This site on L-threonylcarbamoyladenylate synthase from Flavobacteriales poses a mixed chemical problem. A leucine and two tyrosines lie among acidic side chains, so a binder has to cover greasy surface while accommodating the negative charges beside it.

Target sequence: MEDKIIKAKEVILNGGVILYPTDTIWGIGCSAIIESAIKKIFKIKKRDDNKLLISLVSSIEMLERYVKSVPEYALEYLYDESPTTIIYPKVKGFNHILYGKNESIAIRLVKDNFCKALIDEINIPLISTSANISGNPFPKKFKEIDKRIINQVDYVVNHNDSNLINSKPSRIIKVSLNGQIEVIRE

Starting binder sequence: MSMMDQILELLKAEAGKPVHIVFVRADEEPDEVYAEARKKIPPDEIVLLVDYNPFMAALKDNGVTNKKQAFEVQTKFLLDALRRHLQ

A model of the two together, with the target as the first chain:
């Protein structure tokens, strides 16, 4: 197991924050169940709590621990090669500050090797948000990341940019209580 | 057209009338799920109860990794379930 995964795991499970490449763009991440870690992300980003945070899972089996019945109309997005975040209603098992209306949580099934391996190792959902101060453009490369973020995270994963699939944020869809699909962001 | 809408059109063609898929979880009673679904569905249209866990297991057991494979496996599973229902 790579040293960077071991180190990231130690930081995450102890309530720390990492800077890491995701399946879409560079992200800031922490445990989805440790409240102090989530609050640290809001502080680093200078971000209002009412904005969407995305949680990453590594498999459909893991997803089903939190979403008891994946709506049939959402299934095609789980198998889509384009990164897609799905906002599910009535989710359980996340830290209370992450929930939106109707007990909703935004979750993305990641398919890249690094994120899958890390999430498999920590065995909890991994918070993901863009590596920018709130209101500023998201960085496309590591060198564009604001040094204030680098100086405040607990661990920077040393990884090249080749892990990024299309260098833009994921598509976002929402599942309503009646199972209907709404596209929030392409 | 969503993938599920495409599958529902295939089921309708097979049955000769609209088919409504209703998933049943392991902790649910099928008769209760059916009765609740029937309140919303015209009596001459089909309510097809599908066990959620076997349906999802079919995707896993067939190694589905993309939308095309998902469509093929789901279509076969649901057509097979429909044909058993019609017997």
């Amino acid at each position: 197991m790579e040293d960077k995964i071991i180190k990231a795991k130690e930081v995450i499970l102890n309530g720390g924050v990492i800077l890491y490449p995701t399946d879409t763009i560079w992200g800031i991440g922490c445990s989805a169940i440790i409240e102090s870690a989530i609050k640290k992300i809001f502080k680093i980003k200078k971000r209002d709590d009412n904005k969407l945070l995305i949680s990453l899972v590594s498999s459909i089996e893991m997803l089903e621990r939190y979403v008891k019945s994946v709506p049939e109309y959402a299934l095609e997005y789980l198998y889509d090669e384009s990164p897609t975040t799905i906002i599910y209603p009535k989710v359980k098992g996340f830290n209370h500050i992450l929930y939106g209306k109707n007990e909703s949580i935004a979750i993305r099934l990641v398919k890249d090797n690094f994120c899958k391996a890390l999430i498999d190792e920590i065995n909890i959902p991994l918070i993901s948000t863009s590596a920018n101060i709130s209101g500023n453009p998201f960085p496309k490369k590591f060198k564009e990341i604001d040094k204030r973020i680098i100086n405040q995270v607990d661990y920077v994963v040393n990884h090249n940019d080749s892990n990024l699939i299309n260098s833009k944020p994921s598509r976002i869809i929402k599942v309503s209580l009646n199972g209907q699909i709404e596209v929030i962001r392409e | 057209m969503s993938m599920m809408d495409q599958i529902l059109e295939l089921l309708k063609a097979e049955a000769g009338k609209p088919v409504h898929i209703v998933f049943v979880r392991a902790d649910e009673e099928p008769d209760e799920v059916y009765a609740e679904a029937r309140k919303k569905i015209p009596p001459d249209e089909i309510v097809l109860l599908v066990d959620y866990n076997p349906f999802m297991a079919a995707l896993k057991d067939n190694g589905v990794t993309n939308k095309k494979q998902a469509f093929e496996v789901q279509t076969k599973f649901l057509l097979d379930a429909l044909r058993r229902h019609l017997q």

The binder meets target Tyr73 and Glu76 with its first helix, and Leu75 and Tyr79 with its third and fourth helices and the loop between them. Each round makes one mutation in the best design so far and is judged against that design. All structures and binding effects here are computed, not measured, and may be mistaken.

## Round 1: M4Y

Q: What does M4Y, an aromatic ring in the binder's first helix, do?

A: Predicted affinity holds steady, and Met4 stays. Tyrosine lies against target Glu72 and Tyr73 just as methionine does, so the ring finds no new partner. Elsewhere, binder Lys60 stops packing against target Glu61.

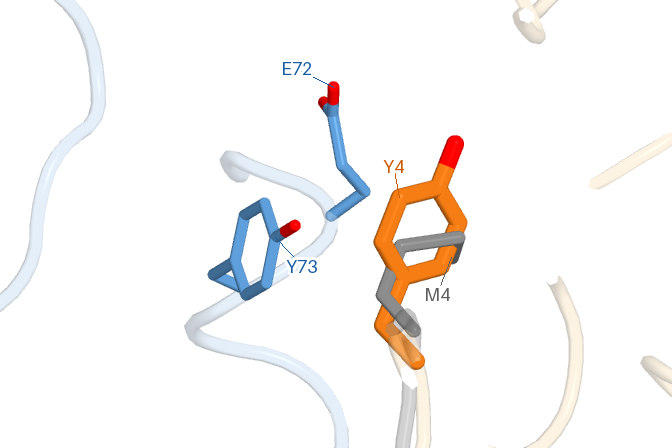
M4Y beside target Glu72 and Tyr73, with the old side chain gray, the new one orange and target residues blue. Only one of the repeated predictions is pictured each time, with dashes for its possible hydrogen bonds; the text follows the consensus of the predictions, so the two can differ.

## Round 2: A70R

Q: How does the binder's fourth helix take A70R?

A: Predicted affinity falls steeply, and the mutation is dropped. Ala70 rests against target Tyr79, where a long, charged side chain may not fit. That explanation is tentative, since the mutant cannot be placed reliably on the target.

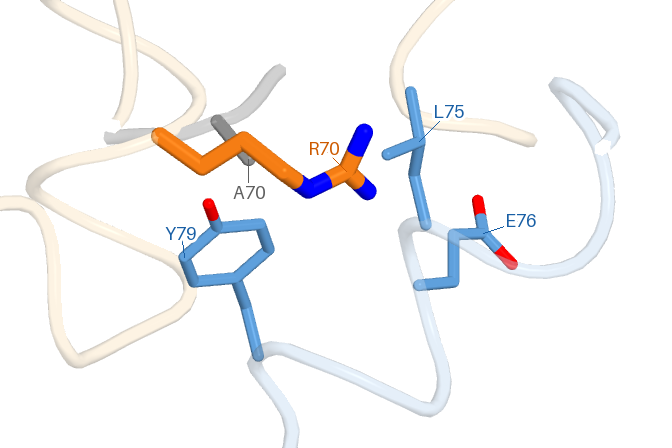
A70R with target Leu75, Glu76 and Tyr79.

## Round 3: M3I

Q: Does branching in the first helix, through M3I, matter?

A: There is no real change in predicted affinity, so Met3 remains. Both residues pack against target Glu76 and hydrogen-bond to it through their backbone, which either hydrophobic side chain allows.

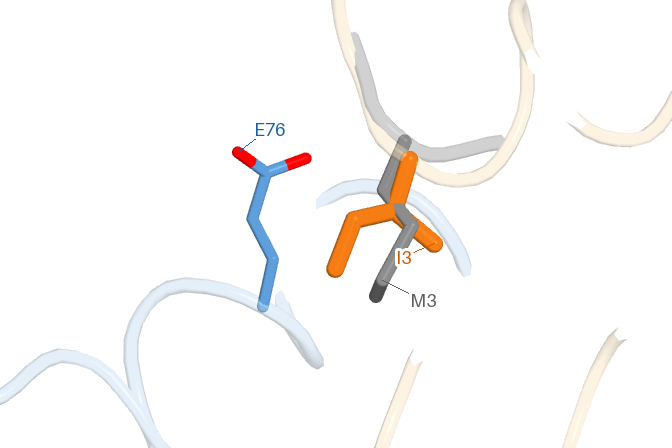
M3I next to target Glu76.

## Round 4: Y52R

Q: What follows when Y52R puts a positive charge in the third helix?

A: Predicted affinity rises, and this becomes the best design so far. Tyr52 packs against target Ser69 and hydrogen-bonds to the backbone of Val70. Arginine gives up the packing, keeps the hydrogen bond and forms salt bridges with target Glu64 and Glu72. These charge pairs probably outweigh the packing lost here and at binder Ser2, Met4 and Arg25.

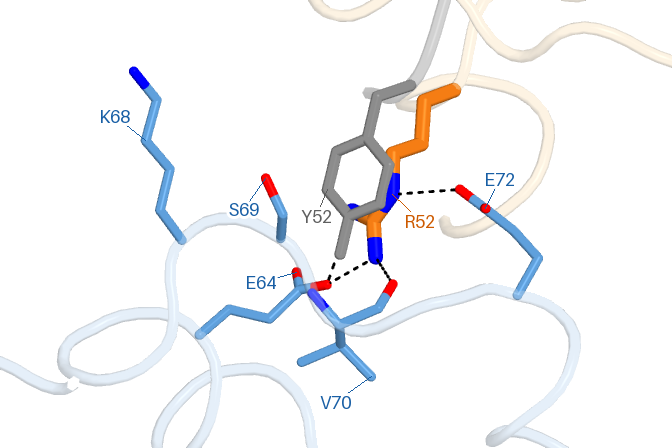
Y52R among target Glu64, Lys68, Ser69, Val70 and Glu72.

## Round 5: F23Y

Q: What comes of adding a hydroxyl on the binder's first strand with F23Y?

A: Predicted affinity falls, so Phe23 is retained. Either ring packs against target Glu72, and the contacts do not explain the loss. Possibly the hydroxyl is partly shielded from water without gaining a partner.

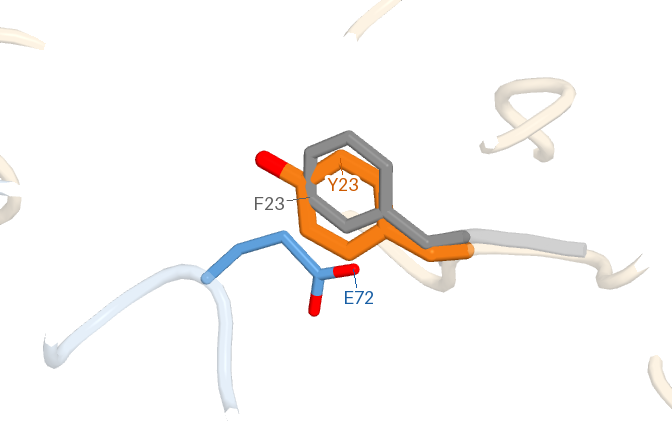
F23Y alongside target Glu72.

## Round 6: Q74M

Q: How does Q74M, replacing an amide with a thioether in the fourth helix, fare?

A: It raises predicted affinity and is carried forward with Arg52. Glutamine and methionine both only graze target Leu75, so no new contact accounts for the gain. A nonpolar side chain may be more at home near that leucine.

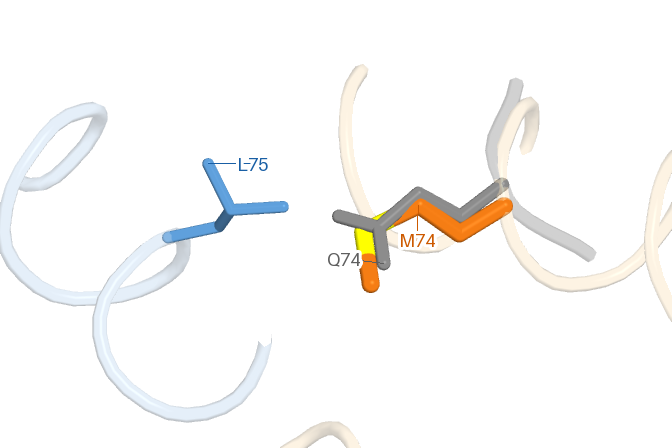
Q74M near target Leu75.

## Round 7: V64A

Q: What happens when V64A trims the loop between the third and fourth helices?

A: Predicted affinity stays level, and Val64 is kept. Alanine still reaches target Tyr79, suggesting that valine's extra methyl groups add little.

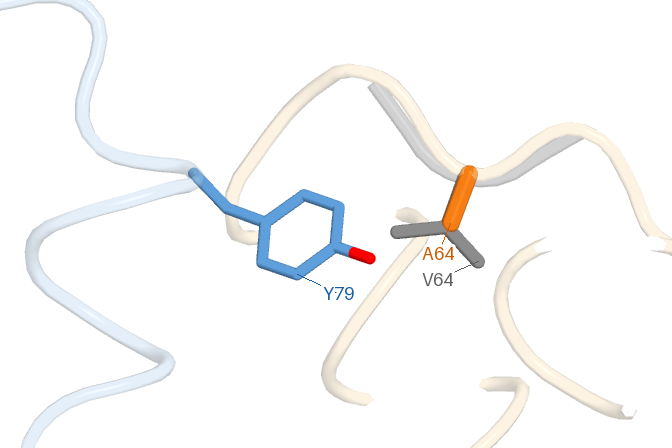
V64A against target Tyr79.

## Round 8: L8I

Q: Does L8I, swapping isomers in the first helix, make a difference?

A: Yes, predicted affinity rises, and Ile8 joins Arg52 and Met74 in the best design so far. Each isomer has only glancing contact with target Tyr73. The cause is unclear, though the new shape might settle the helix differently against the rest of the binder.

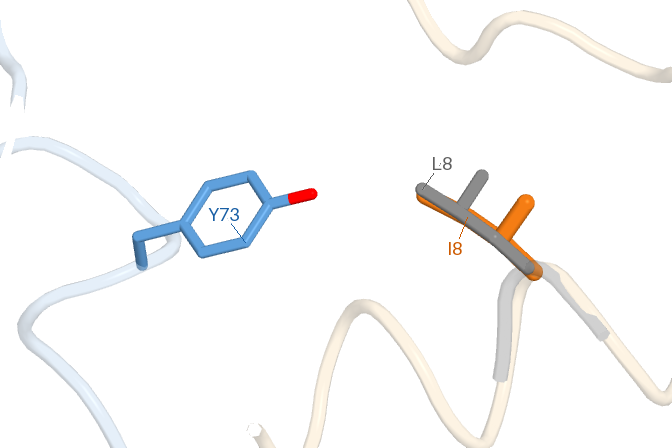
L8I near target Tyr73.

## Round 9: N66G

Q: What is the effect of removing a loop side chain with N66G?

A: Predicted affinity is about the same, so Asn66 stays. Asparagine brushes target Tyr79 and Glu81, and glycine only Tyr79, so there seems little to lose. Binder Lys67 gains a salt bridge with target Glu76, without evident net benefit.

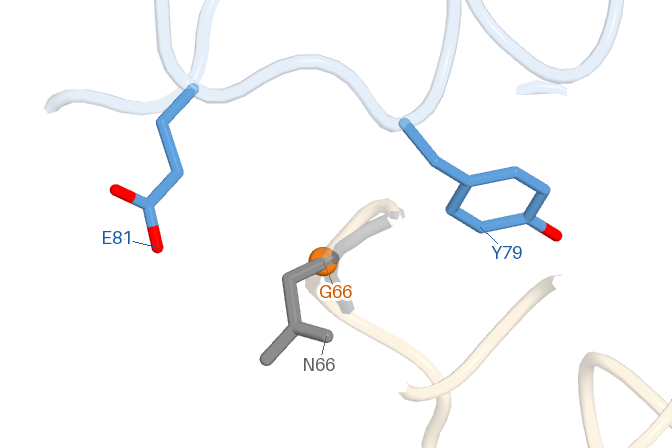
N66G with target Tyr79 and Glu81.

## Round 10: K67E

Q: What does reversing a charge in the fourth helix, K67E, bring?

A: It brings a large fall in predicted affinity and is discarded. Lys67 packs against target Glu76, Tyr79 and Asp80, forming a salt bridge with Asp80. Glutamate preserves the backbone hydrogen bond to Tyr79 but loses the packing and the bridge. Its negative charge sits close to both acids, which very likely repel it.

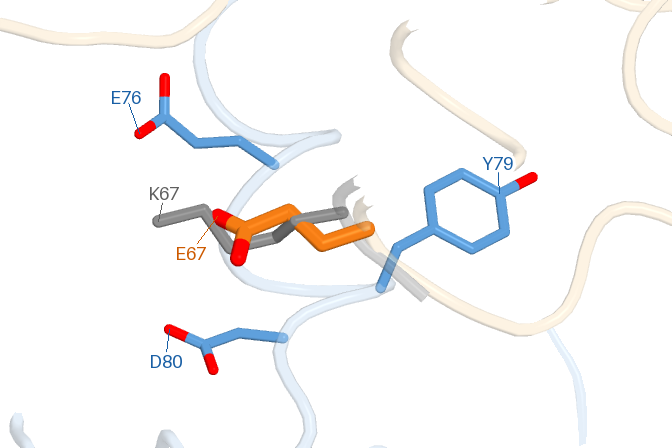
K67E facing target Glu76, Tyr79 and Asp80.

## Round 11: L59F

Q: How does a larger hydrophobe in the third helix, L59F, perform?

A: Predicted affinity falls, leaving Leu59 in place. Leucine packs against target Tyr79, while phenylalanine reaches Leu75 too, and binder Lys67 pairs with target Glu76. The added contacts do not explain a loss, but the rigid ring may fit awkwardly.

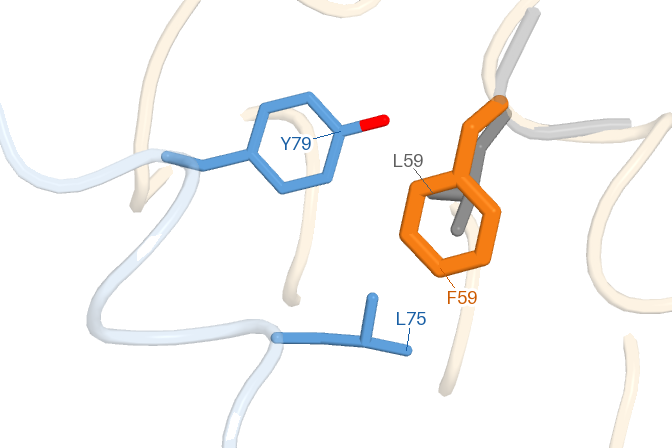
L59F by target Leu75 and Tyr79.

## Round 12: M3R

Q: What happens when M3R places a positive charge near target Glu76?

A: Predicted affinity falls sharply, and Met3 stays. Arginine keeps the packing and backbone hydrogen bond with Glu76 but forms no salt bridge. Binder Ser2 loses its packing on target Tyr73, while Met4 gains some on Glu72. Since isoleucine is tolerated here, the spot may favor nonpolar side chains, although the contacts hardly explain so large a drop.

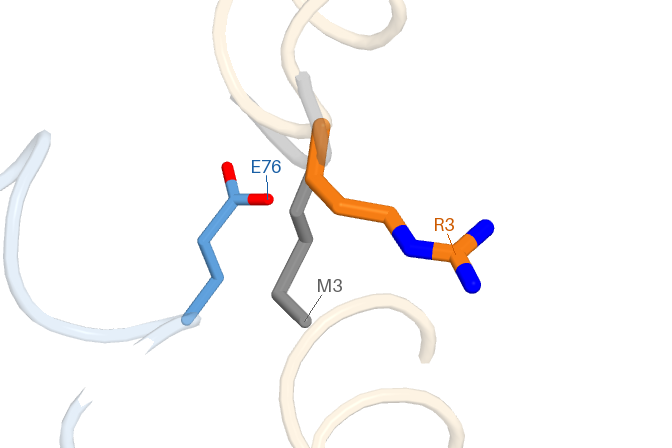
M3R next to target Glu76.

## Round 13: F55Y

Q: How does the third helix respond to the extra hydroxyl of F55Y?

A: The mutation lowers predicted affinity and is set aside. Phe55 packs against target Leu75, whereas tyrosine merely skims Leu75 and Glu72. The polar tip seems to loosen a hydrophobic contact. New packing by binder Met74 on Leu75 and a bridge from binder Lys67 to target Glu76 do not make up for it.

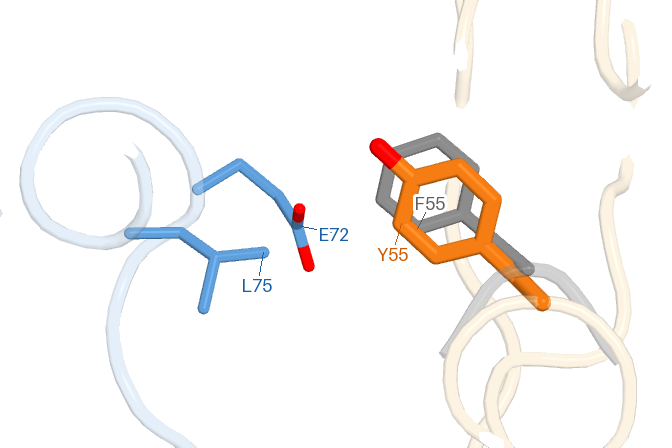
F55Y with target Glu72 and Leu75.

## Round 14: T65I

Q: Does making the loop greasier with T65I change anything?

A: Predicted affinity hardly moves, and Thr65 remains. Both side chains sit at the fringe of target Tyr79, probably too far away for their polarity to count.

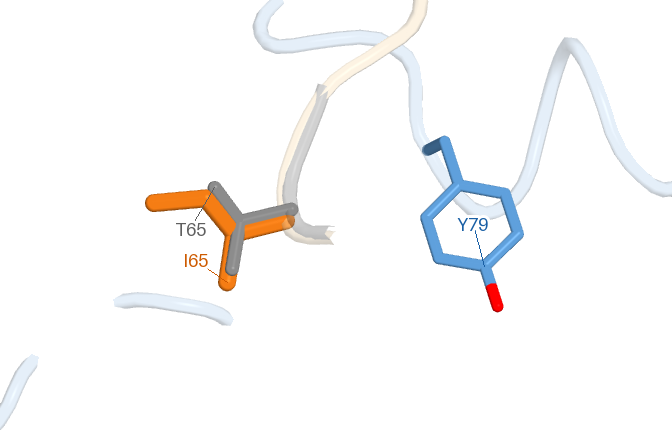
T65I near target Tyr79.

## Round 15: R52D

Q: What results from R52D, a short acid in the third helix?

A: Predicted affinity falls, so Arg52 is kept. Aspartate loses the salt bridges to target Glu64 and Glu72 and the hydrogen bond to Val70, and only brushes Ser69. Binder Leu59 and Met74 gain packing on target Leu75, but not enough to compensate. With the tyrosine comparison, this suggests that both reach and positive charge matter here.

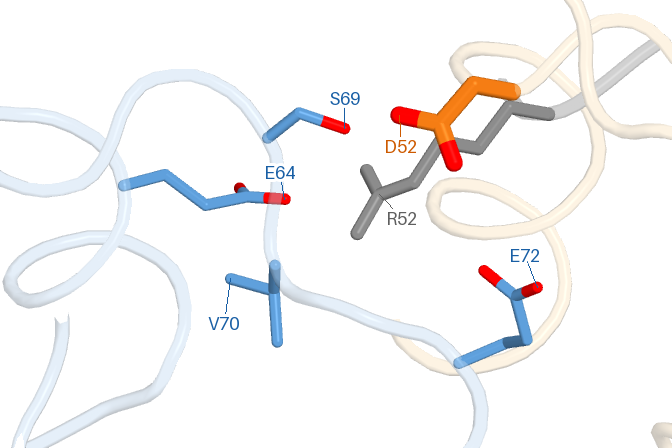
R52D among target Glu64, Ser69, Val70 and Glu72.

## Round 16: N66Y

Q: What does a bulky ring in the loop, N66Y, do?

A: Predicted affinity is essentially unchanged, and the mutation is not adopted. Where asparagine makes only light contact, tyrosine packs against target Glu81 and Lys111. Binder Thr65 also reaches Lys111, Met74 packs on target Leu75, and Lys67 trades packing on target Asp80 for a bridge to Glu76. As glycine does equally well, position 66 appears permissive.

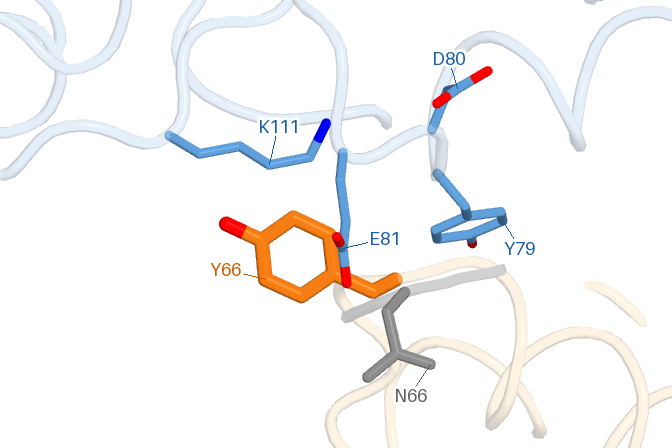
N66Y with target Tyr79, Asp80, Glu81 and Lys111.

## Round 17: S2T

Q: What does the added methyl of S2T do just before the first helix?

A: Predicted affinity falls, and Ser2 stays. Serine packs against target Tyr73, while threonine only grazes Tyr73 and Glu76. The branch may prevent a close approach.

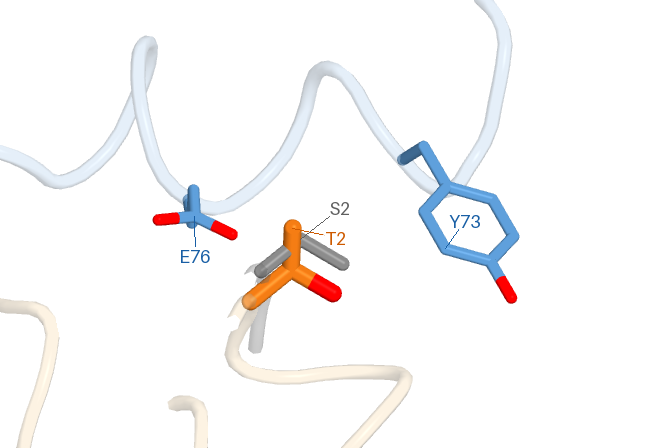
S2T beside target Tyr73 and Glu76.

## The resulting design

The best design overall carries L8I, Y52R and Q74M. Its predicted affinity is far above that of the starting binder, and its interface is modelled with confidence.

Final binder sequence: MSMMDQIIELLKAEAGKPVHIVFVRADEEPDEVYAEARKKIPPDEIVLLVDRNPFMAALKDNGVTNKKQAFEVMTKFLLDALRRHLQ

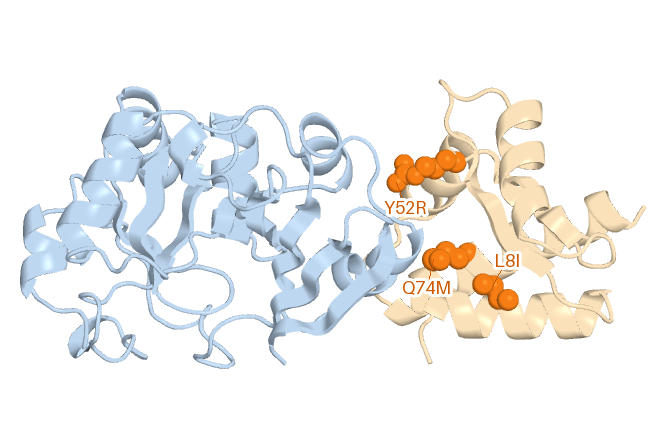
The whole final complex, with the target pale blue, the binder pale orange and the side chains that differ from the start as orange spheres.

## What this target wants

The predictions favor long, positive side chains where they can pair with the target's acids. Binder Arg52 bridges Glu64 and Glu72 and hydrogen-bonds to the Val70 backbone, while Lys67 pairs with Asp80. An acid at either position lowers predicted affinity. Charge alone is no guarantee, since arginine at binder position 3 or 70 is strongly disfavored, the latter with an uncertain pose.

Between the charges, the predictions favor well-fitted nonpolar groups. Binder Phe55 and Met56 cover target Leu75, and Leu59, Val64 and Ala70 cover Tyr79. Binder Phe23 meets target Glu72, Met3 meets Glu76, and Ser2, Met4 and Asp5 engage Tyr73. Ile8 and Met74 are preferred at the margins, for reasons the contacts leave open.

The models argue against hydroxyls on binder Phe23 or Phe55, a ring at position 59 and threonine at position 2. Loop positions 64 to 66 accept every substitution tried, with no predicted gain.